# Fitting a minibinder to a COQ10 START domain protein

The starting design was an 80-residue minibinder of four helices, set against its target, the coenzyme Q-binding protein COQ10 START domain-containing protein.

Target sequence: MAGHTDNSIVIDAPLDLVWDMTNDLAGWPGLFSEYAAVEILEDTTGEQGREITFRLTMHPDEDGNVWSWVSKRVPDPRRRQVRAHRVETGPFEYMNIYWEYKPEGDGVRMRWVQDFHMKDTAPVSDDGMTEHLNRNTAVQMQLIKRKVEEAAARAKTAAGR

Starting design: MSFFDIVLEQYRSPGFFERLRSLGARAPRDPEARSLLIIALRFYKSTQRNLEASGDTSDTRPEIEAALDEIIALLERLLA

This is the structural model for those sequences.
Amino acid sequence: MAGHTDNSIVIDAPLDLVWDMTNDLAGWPGLFSEYAAVEILEDTTGEQGREITFRLTMHPDEDGNVWSWVSKRVPDPRRRQVRAHRVETGPFEYMNIYWEYKPEGDGVRMRWVQDFHMKDTAPVSDDGMTEHLNRNTAVQMQLIKRKVEEAAARAKTAAGR
Amino acid sequence: MSFFDIVLEQYRSPGFFERLRSLGARAPRDPEARSLLIIALRFYKSTQRNLEASGDTSDTRPEIEAALDEIIALLERLLA
């Protein structure tokens, strides 16, 4: 059975700010605790809109090992949706990502969906990876919420001067 | 059932340790095999820390802890 996650959080900030900060790939090392670097490899516009190919590099683990991979990302600003997938799939047969942003109350519900299947050779099952991703994604979304809300607060203070 | 019982399912699955050792044998010549071991080590160490931080009181917790110790020790040896 393939793996599936569907995590969301409400961010108390304007939609444009939530969208802009979470889609600014160059800023991801400051937004996610796990990413040490992002390198834009290609940023083009075609019939499907903008497509970004980029390399993510994680911080070294306690043994000094570094995990890095290439992904492709297709933001749709009209629908406030993002579709992405790993180009270098690593332990996955495939890893597909969907982000969605919808107004909710005075804030924005950001939703992060992962659909994947582990390679037969991977020493982690679909169920094991699902549990890991649910825990990790929840932590990262709380950090994103905090940082975006802090930015929103600073913007309000600056505007009120 | 504990959220961590997935570890025991992996640990007890047929061929699990043979697959780890096979990856270890390939890793010096195969960057993909080495990467799978590194990813697995991160995964199982992260799981161990989450279990340590949890309030999990299931009867299976000692078996899960022992399985994690064994898996992590093997992965570290294979990557050494």

The binder's third helix supplied most of the interface, reaching from the target's acidic E62 and D63, across W67 and P91, to the target helix bearing H132 and R135. The second helix gathered around the target's loop residue P123, while the first lay against target residues V124, S125, D127 and G128.

All structures and binding effects described here were computed, and none was measured. Each trial mutated the best design so far, called the parent sequence, and was compared with it.

## Along the target helix

Trial 1 changed F to P at position 3, and for binding to the target this was predicted to be beneficial. The phenylalanine, near the start of the binder's first helix, had only grazed the target's E131 and R135, and proline kept a faint contact with E131. Proline is often comfortable in a helix's first turn, but the contacts alone did not explain the gain. The mutation was kept.

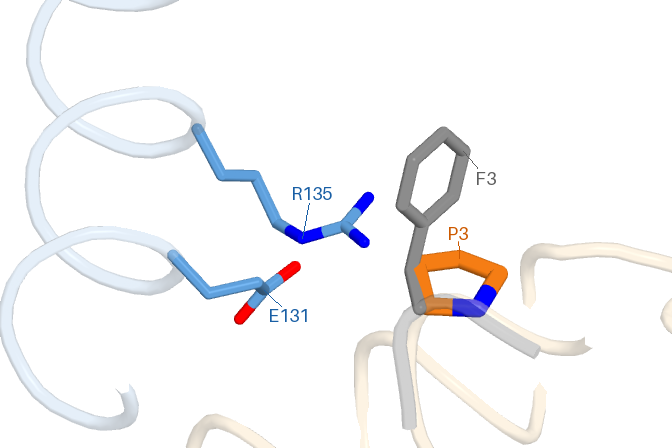
F to P at position 3 beside target E131 and R135, with the old side chain in gray, the new one in orange and target residues in blue. The close-ups each come from a single predicted structure, whose polar contacts are dashed; the discussion ignores those that don't recur across predictions.

In trial 2, with the parent sequence as the baseline, F to V at position 43 raised predicted affinity. From the third helix, phenylalanine had rested against the target's V124, G128, M129 and H132. Valine held all of these except G128, and the binder's neighboring Y44 gained contact with V124. A smaller hydrophobic side chain may have let the helix settle more comfortably. V43 was carried forward.

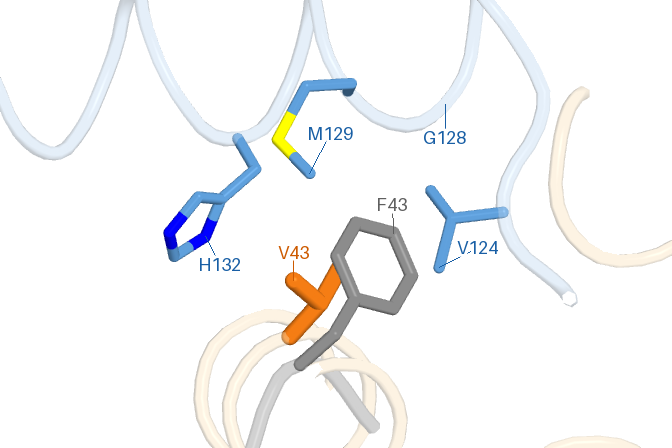
F to V at position 43, with target V124, G128, M129 and H132.

What I to V at position 6 and I to A at position 38 produced in trial 3 was tighter modelled binding. On the first helix, V6 stayed against the target's D127 and G128 but gave up E131. On the third, position 38 traded the target's N65 for W67. The binder's R42 also rearranged, losing hydrogen bonds to the backbone of target H59 and N65 while gaining a salt bridge to target E34 and contact with W67. Neither mutation was tested alone, and both joined the parent sequence.

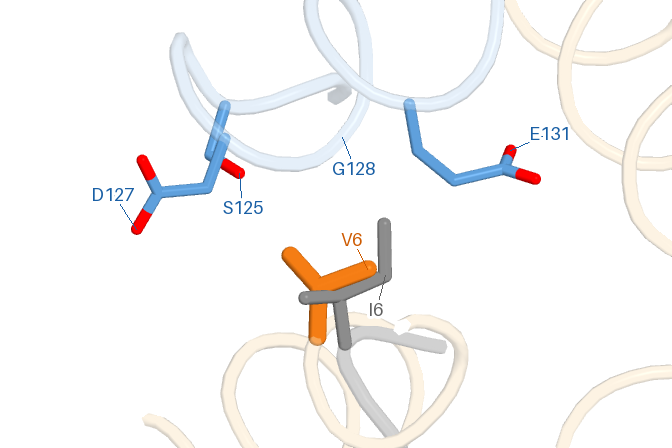
I to V at position 6, with target S125, D127, G128 and E131.

## Around the target's W67 and nearby loops

Trial 4's mutant carried F to D at position 4 and A to V at position 38; predicted binding was diminished. The binder's F4 had leaned on the target's R135, whereas aspartate found no lasting partner. V38 touched target N65 instead of W67, as isoleucine had. Position 38 may prefer a small side chain to a branched one, although the loss of the ring at position 4 could equally have been responsible. Both mutations were dropped.

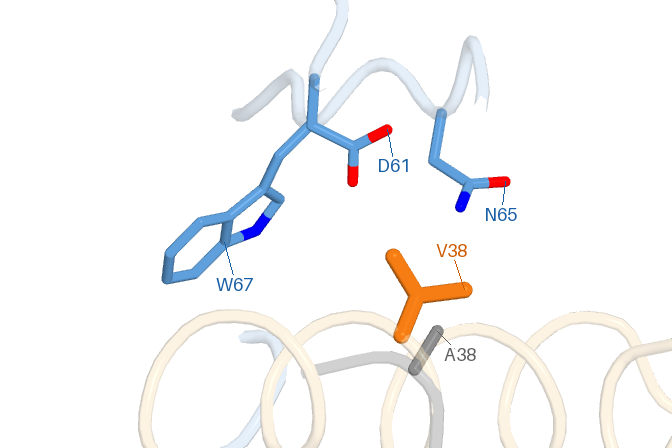
A to V at position 38, with target D61, N65 and W67.

In trial 5, K to N at position 45 was predicted to be severely harmful to binding. This third-helix lysine had lain against the target's E62 and formed salt bridges with E62 and D63. Asparagine is shorter and uncharged, so the loss of that attraction was a likely cause. The variant could not be placed reliably on the target, leaving its contacts unknown, and K45 stayed.

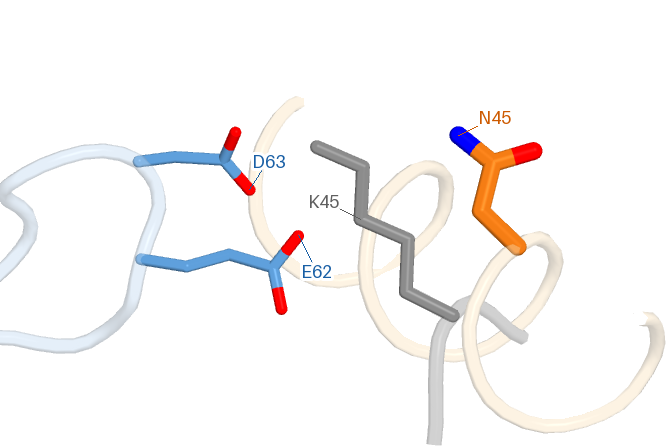
K to N at position 45, laid onto the parent's pose beside target E62 and D63.

Against the parent sequence, trial 6's F to W at position 4 and A to E at position 40 sharply lowered expected affinity. The binder's F4 had touched target R135, and A40 had nestled against target P123. No trustworthy arrangement emerged for the mutant complex. Pushing a larger, charged glutamate against a proline ring was a plausible problem, but the bulky tryptophan could not be cleared of blame. Neither was kept.

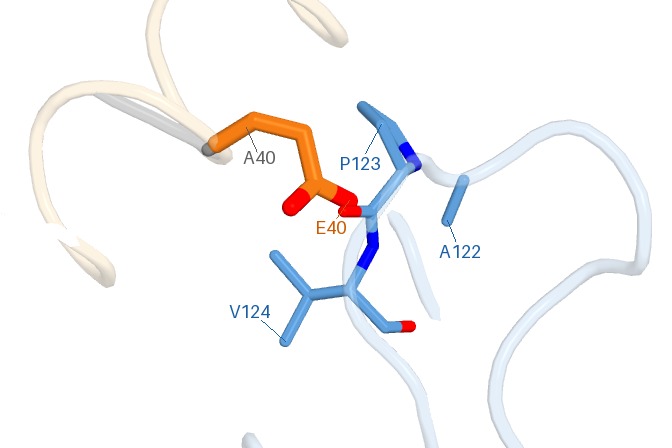
A to E at position 40, laid onto the parent's pose beside target A122, P123 and V124.

What I to F at position 39 produced in trial 7 was tighter predicted binding. Isoleucine, on the third helix, had touched the target's W67 and P91. Phenylalanine retained both and reached on to M118, V124 and M129, apparently filling a hydrophobic patch more completely. The gain came even though the binder's R42 lost its salt bridge to target E34. F39 entered the parent sequence.

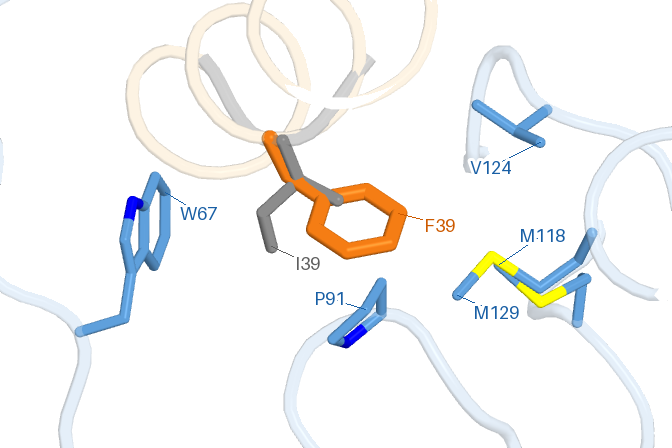
I to F at position 39, with target W67, P91, M118, V124 and M129.

Trial 8's mutant was R to F at position 49; computed binding was about the same. Arginine had formed a salt bridge with the target's E62, and phenylalanine made no consistent contact. That bridge therefore seemed dispensable, perhaps because the binder's K45, a helical turn away, still served the acidic loop. The parent sequence was unchanged.

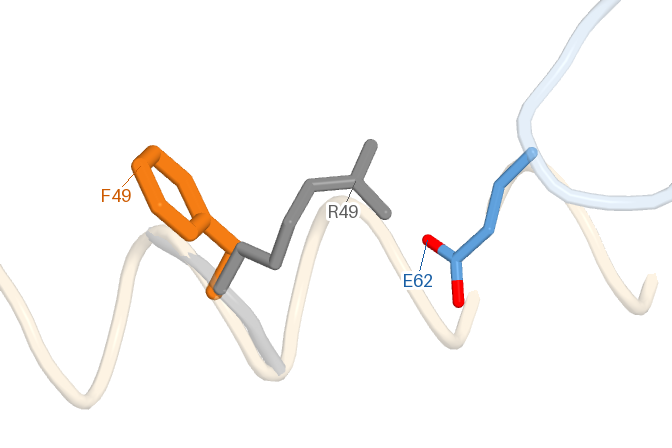
R to F at position 49, with target E62.

## The target's P123 loop and adjoining helix

For predicted binding, trial 9's F to M at position 16 was essentially inconsequential. The second-helix phenylalanine had sat against the target's P123, which methionine only brushed. Elsewhere, the binder's Q10 gained a hydrogen bond to target S125, and its F39 lost contact with target V124. Other binder residues around the proline may have made this ring nonessential. The mutation was not adopted.

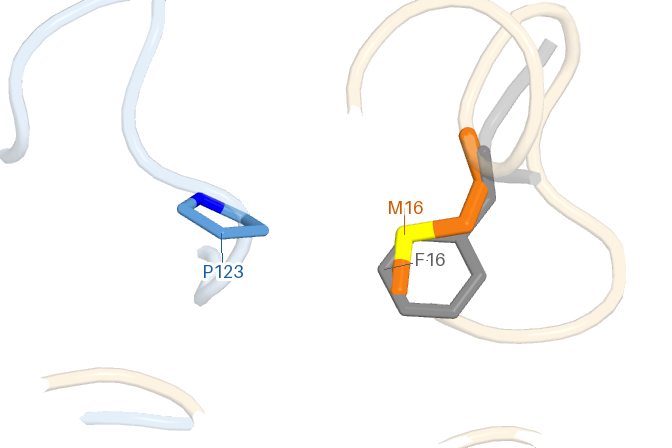
F to M at position 16, with target P123.

In trial 10, Q to N at position 10 and Y to R at position 44 lowered modelled affinity far below the parent's. The binder's Q10 had hydrogen-bonded to the target backbone at S125, and its Y44 to the backbone at P123. The shorter asparagine bonded instead to the backbone of A122 and V124 and touched P123, while arginine found no stable partner.

The whole binder shifted, with its F4 leaving target R135 and its L20 leaving P123. The original pair may have held the binder in register with the loop, though their separate contributions were unresolved. Both mutations were discarded.

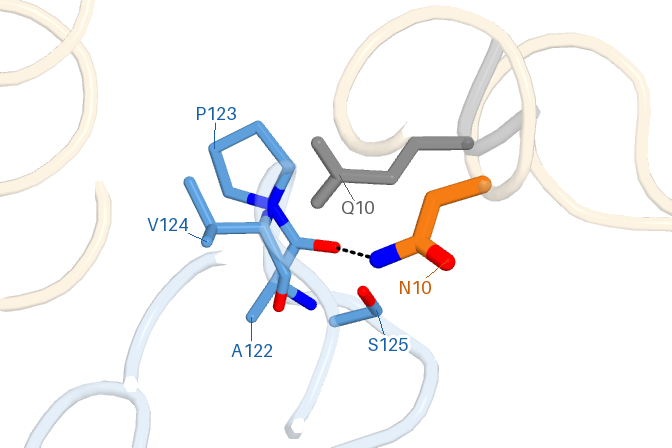
Q to N at position 10, with the old binder laid onto the new pose beside target A122, P123, V124 and S125.

What R to L at position 19 and N to A at position 50 produced in trial 11 was tighter computed binding. The second-helix arginine had lacked a steady contact, whereas leucine lay against the target's T121 and P123. On the third helix, alanine kept asparagine's contact with target R135. The binder's S46 and T47 gained hydrogen bonds to R135, while its F4 lost touch with it. Better nonpolar cover for the loop, more room for R135, or both could have helped. The pair was carried forward.

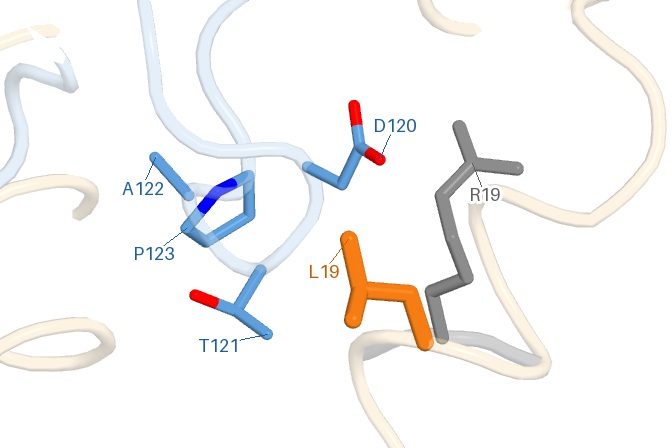
R to L at position 19, with target D120, T121, A122 and P123.

Trial 12's mutant was L to T at position 23; predicted binding was roughly preserved. Leucine had pressed against the target's P123, but the smaller, more polar threonine only skimmed T121. The binder's L19 lost P123 as well. These thinner contacts did not explain why the mutation was tolerated. L23 remained in the parent sequence.

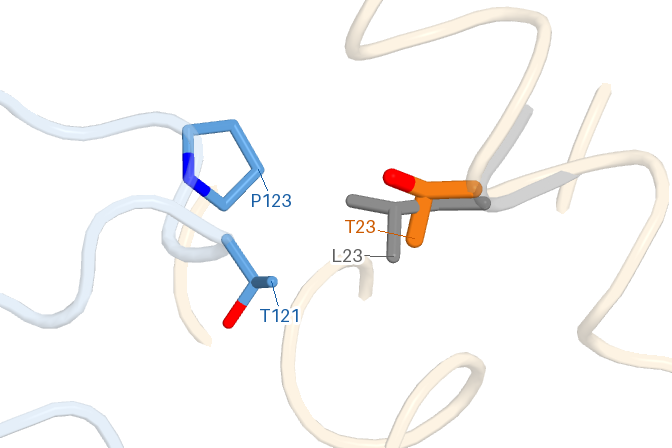
L to T at position 23, with target T121 and P123.

In trial 13, T to F at position 47 was of little consequence for modelled binding. Threonine's hydrogen bond to the target's R135 gave way to a ring lying against G128, E131 and H132. The binder's S46 also lost its bond to R135, and its F4 moved from E131 to R135. New packing may have offset the lost polar contacts. T47 was retained.

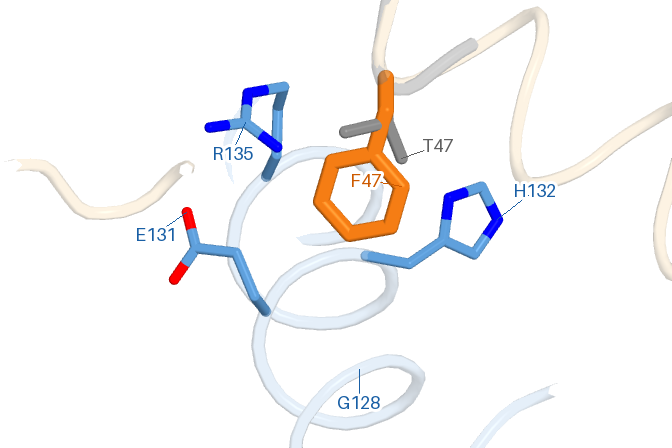
T to F at position 47, with target G128, E131, H132 and R135.

Trial 14's P to R at position 3 and L to K at position 19 kept predicted affinity near the parent's baseline. Where proline had grazed the target's E131, arginine formed a salt bridge, but it also approached the like-charged R135. Lysine gave up leucine's contact with target T121, stayed against P123 and hydrogen-bonded to the backbone of D120 and A122. Gains and costs may have cancelled, and neither mutation was taken up.

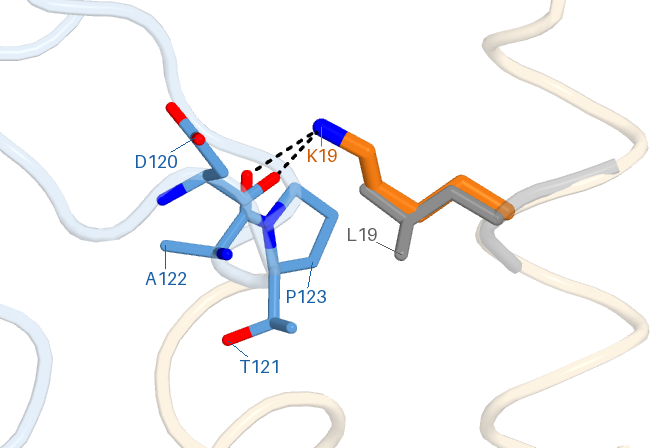
L to K at position 19, with target D120, T121, A122 and P123.

What Q to Y at position 10 and R to H at position 42 produced in trial 15 was largely unaltered predicted binding. Tyrosine replaced glutamine's hydrogen bond to the target backbone at S125 with one at A122, and lay along P123, V124 and S125. Histidine lost arginine's reach to target M58 and W67, but stayed against D61 and hydrogen-bonded to it. The binder's T47 also lost its bond to target R135. This looked like an even exchange, and the parent sequence stood.

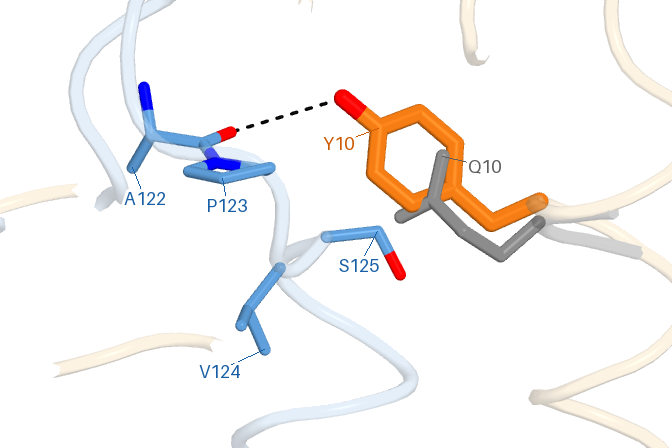
Q to Y at position 10, with target A122, P123, V124 and S125.

## The interface as a whole

The best design came from trial 11. It had a confidently modelled interface and was predicted to bind far better than the start, differing from it by P3, V6, L19, A38, F39, V43 and A50.

Final design: MSPFDVVLEQYRSPGFFELLRSLGARAPRDPEARSLLAFALRVYKSTQRALEASGDTSDTRPEIEAALDEIIALLERLLA

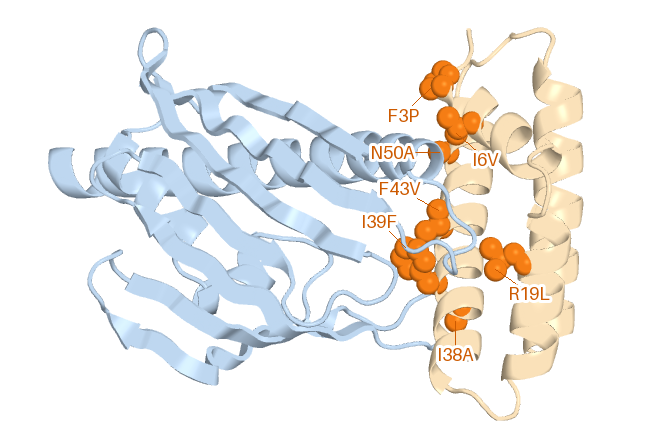
The final complex, with the target in pale blue, the binder in pale orange and side chains that differ from the start as orange spheres.

For this target, the predictions favored a third helix with carefully sized side chains: an aromatic ring at position 39 to span the target's patch from W67 to M129, a compact hydrophobic residue at 43, and a positive charge at 45 facing target E62 and D63. Paired mutations gave less direct support to valine at binder position 6, alanine at 38 and 50, and a side chain at 19 able to lie against target P123. Binder positions 16, 23, 47 and 49 each tolerated the substitution tried.

The clearest thing to avoid was replacing the binder's K45 with a short, neutral residue. With the caution due to paired mutations, the predictions also favored keeping phenylalanine at 4, a small uncharged residue at 40, and tyrosine at 44 together with glutamine or tyrosine at 10, which hydrogen-bonded to the backbone of the target's P123 loop.